# Side-chain swaps in a minibinder for a guanylate cyclase domain

The target is a guanylate cyclase domain-containing protein from the Terrabacteria group.

Target sequence: MDATTTRPDAPVDEVAAGERYLLIADISGFTGFMASVEEAHGVDFSGGIPTAYSLLGALLDSVATGVEPDFQLVKLEGDAVFACAPAAALDGRGDAVVERLQQMYERFRTARTNATPGPEHDCTACPNVAYLDLKVILHRGMCVRQSVGTGSDLLGPAVTVAHRLLKNAIRERVGSQPYLFVTDAAASGLGLTPGGLPHRERYPDAGEVSGTVLDLRAAGAET

Starting binder: QDLFSDEEYEKALALLATDSDENVDEAAEVSFKLSRKIAKFRRAQGIDPAQAHTQPIDRSLMSDKDWEVYQLLKKSPRRLAKRRQ

Computed backbone of the complex, before any changes:
């Protein structure tokens, strides 16, 4: 009766219900930018990836790979990356997690710079990539992993709260700066006592969500 | 004939020419909208989307006001570089 109780080699994905950190990184300005690039360059699949999709892919890839290994991609949601981590993997590691997200932001900035055309470019749409920036929501709560087709997704009230937080009033308080909103639930699990801006959102059918707004830029870093 | 309205021209001057870090969201919105109008104008003139990077608009096809806005849209990188800070 010994070896039959050994756990499978599969990672935490076998746990259907559990506490997780939920990360949603949304590219602000994306819809308008993509419309302008698609208008300028069209959509031509015959020669490979069209310009508009190449720009989108590079920006999303910088975010999705930049959150690893702390977070694993759940899915892309148009102009957003939805990623997660088991609570046990990140609990108590708040400073390292914030540093990871700031390093991810540096990758995003590099990808954005690389996408910016040089001075000899005649198109007026592509330079607008520099208006794009990130807003990141970090929440912690109970969710369920559900197999859907050949992939999986996360469901549950924590997932709903994380997505509702994408619609918020934070920019009215911090302007155009890239931000990380850490909910109280996430800050508590991470062991953070963040020195950022306290902020609350109220949703008519979900009540109040409180947290702290942090700057995604590593202003205190030596570079 | 004018590609941009008088209101669009005045917004372009106020938001894109002044190199201001104020109203960044409005500047982005104006730049996106007006850039799409330029793209549609190019298409109406028969410019192949594949040539959009390297084929300038014929100056003779634009009014002085429209040309000024077009040049402002091409200069957005300087303001964009500042906002990356």
């Amino acid at each position: 009766m010994d070896a039959t109780t050994t756990r499978p080699d599969a990672p935490v994905d076998e746990v259907a219900a559990g506490e997780r950190y939920l990360l949603i990184a949304d590219i602000s300005g994306f819809t308008g930018f993509m419309a302008s690039v698609e208008e300028a360059h069209g959509v031509d699949f015959s020669g490979g990836i069209p310009t508009a999709y190449s720009l989108l892919g590079a920006l999303l890839d910088s975010v999705a790979t930049g959150v690893e290994p702390d977070f694993q991609l759940v899915k892309l949601e148009g102009d957003a990356v939805f990623a997660c981590a088991p609570a046990a993997a990140l609990d108590g590691r708040g400073d390292a997690v914030v540093e990871r997200l700031q390093q991810m932001y540096e990758r995003f900035r590099t990808a954005r710079t690389n996408a910016t055309p040089g001075p000899e470019h005649d198109c007026t749409a592509c330079p607008n990539v520099a208006y794009l920036d990130l807003k990141v929501i970090l929440h912690r709560g109970m969710c369920v992993r559900q197999s859907v087709g050949t992939g999986s997704d996360l469901l549950g009230p924590a997932v709903t709260v994380a997505h509702r937080l994408l619609k918020n009033a934070i920019r009215e308080r911090v302007g155009s700066q890239p931000y990380l909103f850490v909910t109280d639930a996430a800050a508590s699990g991470l062991g953070l006592t963040p020195g950022g801006l306290p902020h609350r959102e109220r949703y008519p059918d979900a009540g109040e969500v409180s947290g702290t707004v942090l700057d995604l830029r590593a202003a205190g870093a030596e570079t | 004939q004018d590609l941009f309205s008088d209101e669009e021209y005045e917004k372009a001057l106020a938001l894109l020419a002044t190199d201001s870090d104020e109203n960044v969201d409005e500047a982005a919105e104006v730049s996106f909208k007006l850039s799409r109008k330029i793209a549609k104008f190019r298409r109406a003139q028969g410019i192949d989307p594949a040539q959009a990077h390297t084929q300038p608009i014929d100056r003779s096809l634009m009014s002085d006001k429209d040309w000024e806005v077009y040049q402002l849209l091409k200069k957005s990188p300087r303001r964009l570089a500042k906002r990356r800070q």

Every structure and binding outcome here is a computer prediction, not a measurement.

## Helix 2 and its neighbors

The first variant is Phe32→Arg + Arg43→Gln. Binder Phe32 lies against target Gly32, Phe33, Asn128 and Tyr131, while Arg43 forms a salt bridge with target Glu39. The variant ranks worse, so the starting design remains the reference, the best so far. The binder shifts, Arg32 keeps only Gly32, and Gln43 merely grazes Glu39. Losing either the aromatic packing or the charge pair could explain this.

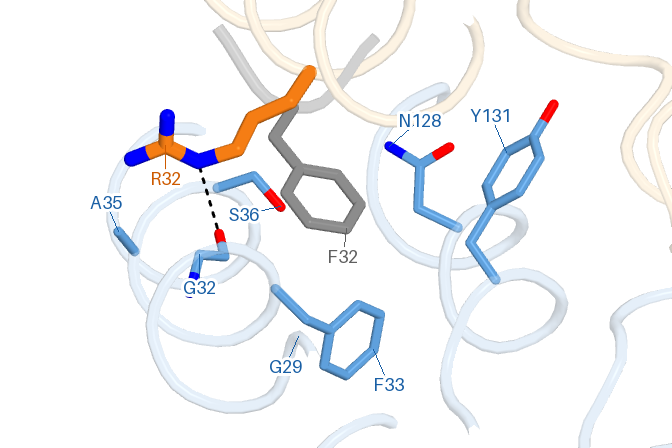
Phe32→Arg near target Gly32, Phe33, Asn128 and Tyr131, with the old side chain gray, the new one orange and target residues blue. The close-ups each come from a single predicted structure, whose polar contacts are dashed; the text follows the consensus of the predictions, so the two can differ.

Ala28→Trp + Leu73→His replaces a helix 2 contact with target Tyr131 and a helix 3 contact with target Thr124. This pair comes out behind in the prediction, with no reliable placement on the target. Tryptophan may be too large for a spot that suits alanine, though His73 could also be responsible.

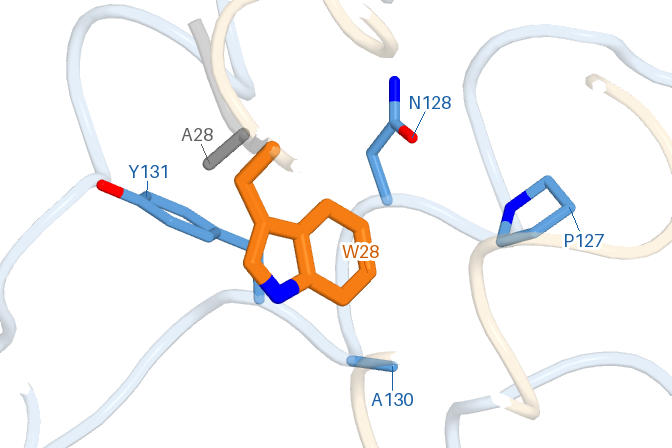
Ala28→Trp beside target Asn128, Ala130 and Tyr131.

In Ala39→Phe + Pro56→Ala, the old alanine sits against target Glu39 and Ala40, and the loop proline against target Asp122. The result ranks far worse, and its binding mode is uncertain. The ring might crowd the target helix, or removing proline might loosen the binder's loop.

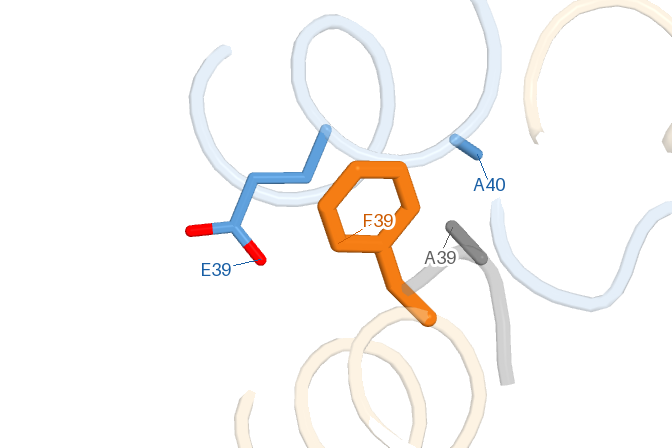
Ala39→Phe facing target Glu39 and Ala40.

Ala27→Tyr + Ser35→His + Lys40→Arg stays within helix 2. Ala27 brushes target Tyr131, Ser35 hydrogen-bonds to target Asn128 and the Thr124 backbone, and Lys40 rests on target Glu39. The trio falls far behind in the prediction. No dependable complex emerges, but histidine plausibly cannot fit where serine's small hydroxyl does.

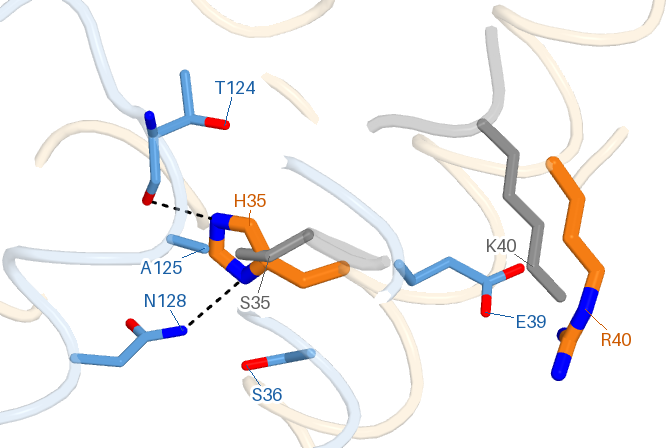
Ser35→His and Lys40→Arg with target Glu39, Thr124 and Asn128.

Next is Ala39→Lys + Leu80→Phe + Arg84→Val. Besides the alanine facing target Glu39 and Ala40, it changes two helix 3 residues: Leu80, which touches target Ala130, and Arg84, which has no steady partner. It ranks far worse and has no convincing docked position. Lysine beside a glutamate looks attractive, but there may be too little room.

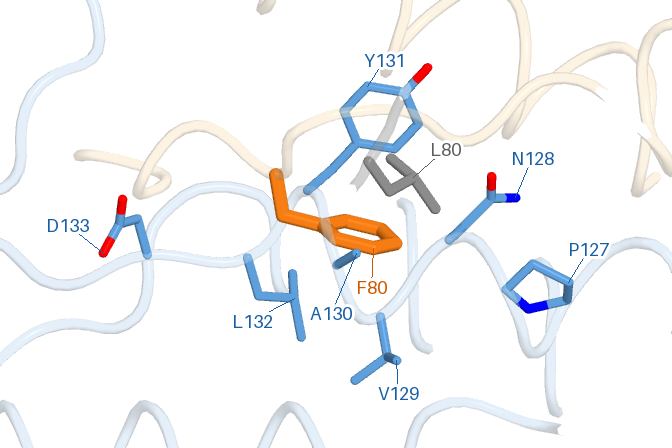
Leu80→Phe near target Ala130 and Tyr131, with the variant overlaid on the earlier design's pose.

Ala39→Lys + Lys74→Arg + Leu80→Val changes the same alanine and leucine, plus the lysine salt-bridged to target Asp122. The prediction puts it far behind, again without a trustworthy pose. Every replacement of binder Ala39 has now fared badly, which suggests a tight space, although none was tested alone.

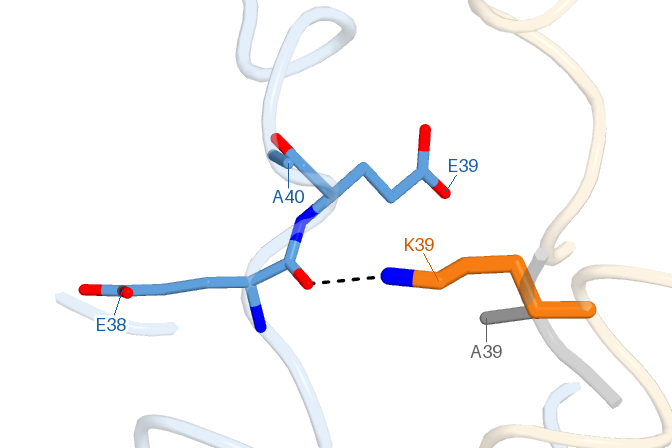
Ala39→Lys beside target Glu38, Glu39 and Ala40.

## The binder loop and the contacts around it

Lys40→Tyr + Ala52→Tyr + Leu73→Glu alters the contacts with target Glu39 and Thr124, along with a loop alanine that skims target Ala40, His41, Asp122 and Cys123. This combination ranks far worse. Its placement is unresolved, so crowding by tyrosine and a charge replacing nonpolar packing are only guesses at the cause.

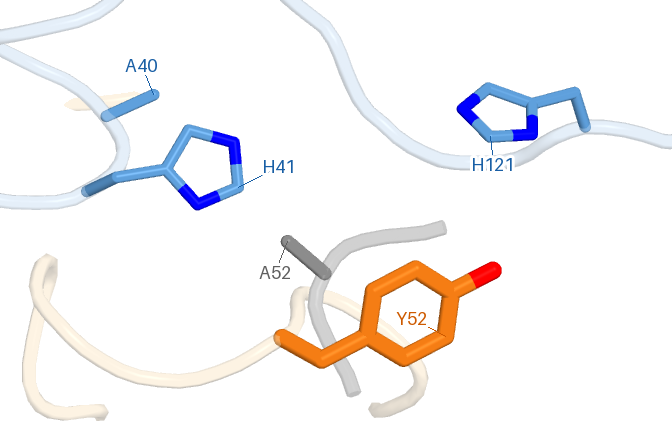
Ala52→Tyr near target Ala40, His41 and His121.

Now take Arg36→Lys + His53→Ser. Arg36 in helix 2 lies on target Ala35, Ser36 and Glu39. His53 in the loop presses against target His41 and His121 and makes a backbone-to-backbone hydrogen bond with Asp122. The variant comes out far ahead in the prediction and becomes the reference.

Lys36 keeps Ser36 and Glu39, while Ser53 retains the backbone bond but sheds the ring's packing. The binder shifts, its Arg78 reaches target Gly118 and Pro119, and the Lys74 salt bridge is lost. Smaller side chains may let it seat better, though the two swaps share the credit.

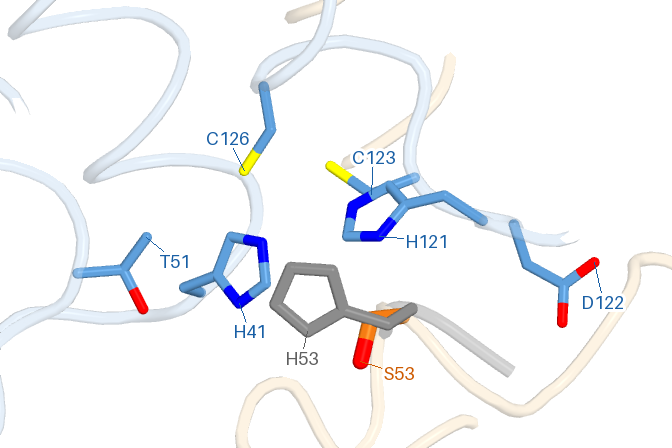
His53→Ser with target His41, His121 and Asp122.

On that background comes Asp25→Ala + Thr54→Val + Lys74→Asn. Asp25 in helix 2 pairs with target Arg171 and touches Ser176, whereas Thr54 and Lys74 only graze target Asp122. The variant ranks far worse, with no reliable pose. Removing the Arg171 salt bridge is the most obvious suspect.

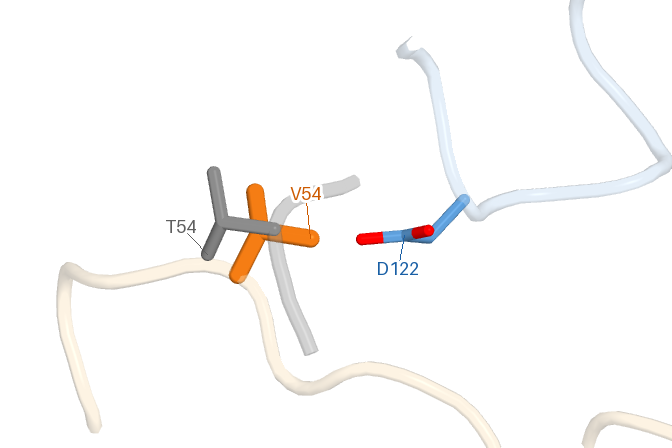
Thr54→Val near target Asp122, with the variant overlaid on the earlier design's pose.

## Helix 3 and the patch around target Tyr131

Leu73→Met + Leu80→Ala changes two leucines resting on target Thr124 and Tyr131, respectively. It lands far behind in the prediction. Met73 still reaches Thr124, but Ala80 has no lasting contact, and in the shifted pose binder Pro77 leaves target Pro127 and Tyr131. Leu80's nonpolar bulk probably helps hold helix 3 in place.

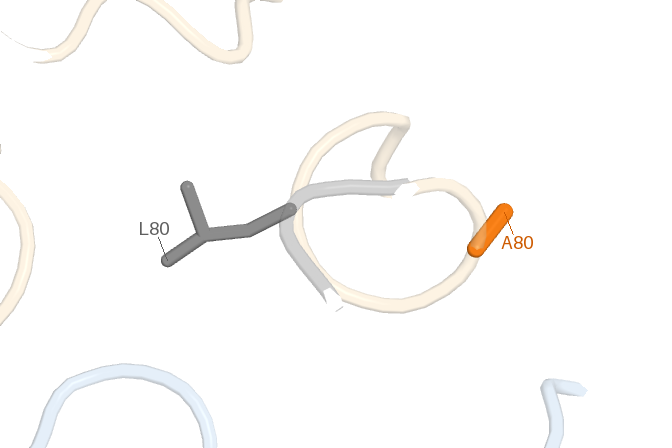
Leu80→Ala, with the old binder overlaid on the new pose and no target residue close enough to show.

Consider Val24→Glu + Ser31→Phe + Ser53→Glu. Val24 lightly touches target Tyr131 and Ser176, Ser31 hydrogen-bonds to target Asn128 and lies on Tyr131, and Ser53 makes the backbone bond to target Asp122. This set ranks far worse. Glu53 gains hydrogen bonds to target Thr51, but Glu24 sits near the like-charged target Asp133. Phe31 cannot make serine's hydrogen bond, and binder Phe32 loses Tyr131. These costs apparently outweigh the gains.

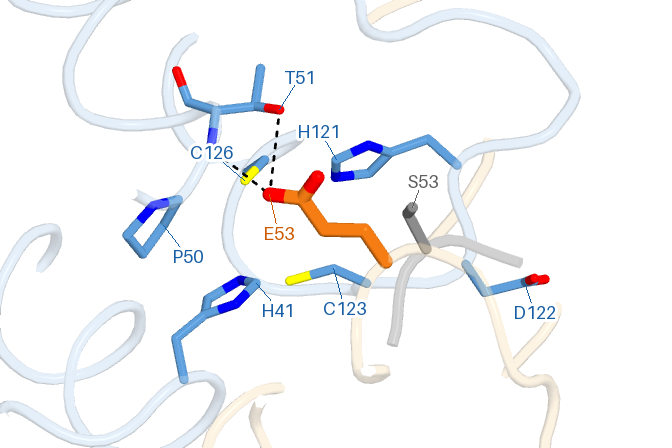
Ser53→Glu with target His41, Thr51, His121 and Asp122.

Ala28→Leu + Leu73→Val revisits the residues against target Tyr131 and Thr124. The outcome is a far worse ranking and an uncertain placement. As with tryptophan, position 28 may lack room, but both variants also remove Leu73.

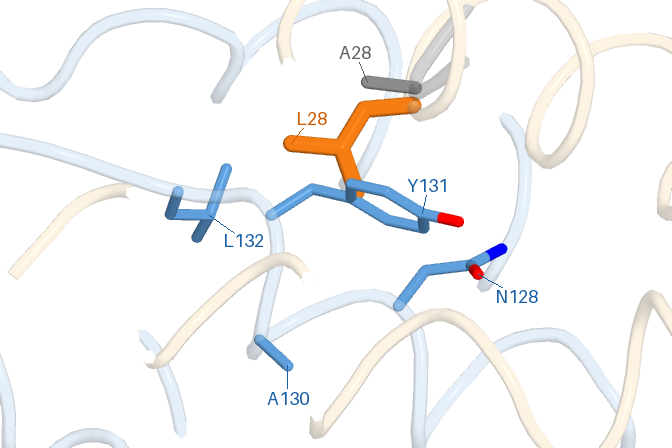
Ala28→Leu near target Tyr131, with the variant overlaid on the earlier design's pose.

## Helix 2 and the loop again

In Asp2→Ser + Val24→Ile + Lys40→Arg, Asp2 has no steady target contact, Val24 skims target Tyr131 and Ser176, and Lys40 lies on target Glu39. This variant ranks better and takes over as the reference. Ser2 still has no partner, Ile24 packs against Ser176, and Arg40 adds a salt bridge to Glu39. Binder Lys74 also regains its bridge to target Asp122. Fuller packing and charge pairing both plausibly help, and Arg40's earlier poor showing may reflect its companion swaps.

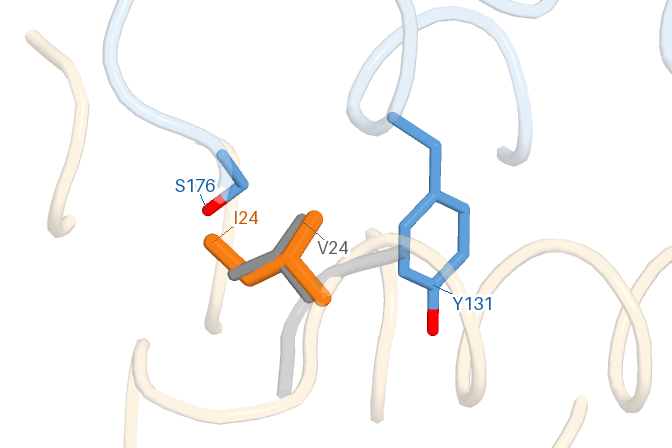
Val24→Ile beside target Tyr131 and Ser176.

Phe32→Leu + Pro56→His + Pro77→Trp spans helix 2, the loop and helix 3. Phe32 covers target Gly29, Gly32, Phe33, Asn128 and Tyr131, Pro56 brushes target Asp122, and Pro77 rests on target Pro127 and Tyr131. The prediction places the variant behind. His56 and Trp77 add hydrogen bonds to Asp122 and Asn128, respectively, but Leu32 keeps only Gly32 and Asn128, and binder Ser35 loses target Thr124. Like arginine, leucine seems unable to replace the ring's broad packing.

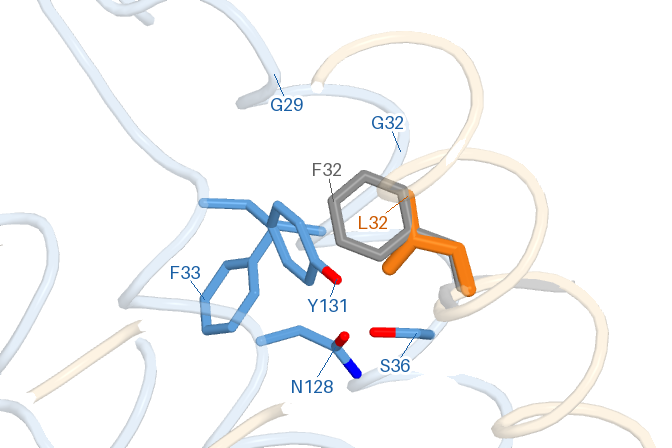
Phe32→Leu with target Gly29, Gly32, Phe33, Asn128 and Tyr131.

Lys11→Glu + Ser53→His pairs a helix 1 residue lacking steady target contacts with the serine that touches target His121 and bonds to the Asp122 backbone. It ranks far worse. Glu11 has no partner either. His53 regains target His41, but binder Ser76 loses its hydrogen bond to target Tyr131, and binder Arg78 leaves target Pro127. Bulk at 53 probably disturbs the seating of helix 3, though an indirect effect of Glu11 remains possible.

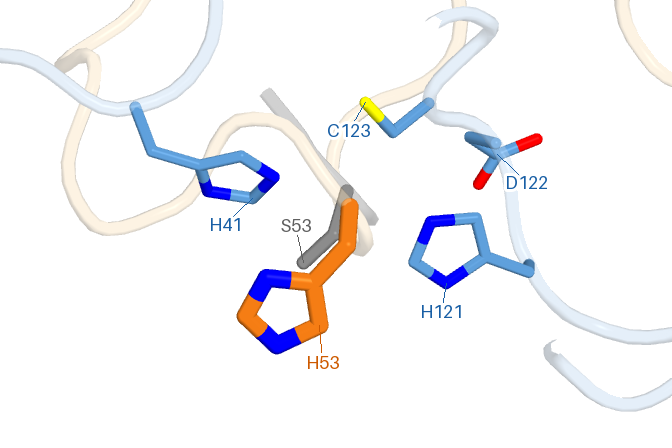
Ser53→His with target His41, His121 and Asp122.

## What this target wants from a binder

The best design carries Asp2→Ser + Val24→Ile + Arg36→Lys + Lys40→Arg + His53→Ser. It ranks far better than the start, with a confidently predicted interface.

Final binder: QSLFSDEEYEKALALLATDSDENIDEAAEVSFKLSKKIARFRRAQGIDPAQASTQPIDRSLMSDKDWEVYQLLKKSPRRLAKRRQ

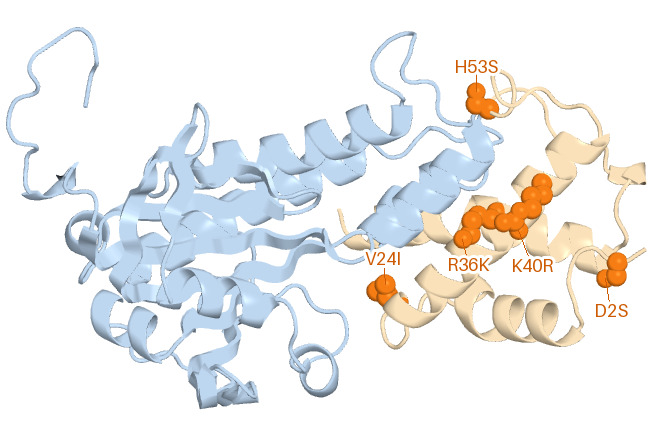
The final complex, with the target pale blue, the binder pale orange and side chains that differ from the start as orange spheres.

The predictions favor an aromatic Phe32 in binder helix 2, spread over the target patch around Phe33 and Tyr131. Around it they favor small residues: alanine at 28 and 39, and serine at 31 and 35 for hydrogen bonding. Nonpolar Ile24, Leu73, Pro77 and Leu80 supply further packing. In the binder loop, a small Ser53 that preserves the backbone bond to target Asp122 is preferred.

The favored charges complement the target: binder Asp25 with target Arg171, binder Arg40 and Arg43 with target Glu39, and binder Lys74 with target Asp122.

The predictions argue against bulk at binder positions 28, 31, 35, 39 and 53, an acid at 24, and giving up Phe32 or either helix 3 leucine at the interface. Since all swaps came in groups, these preferences are inferences, best supported where several variants agree.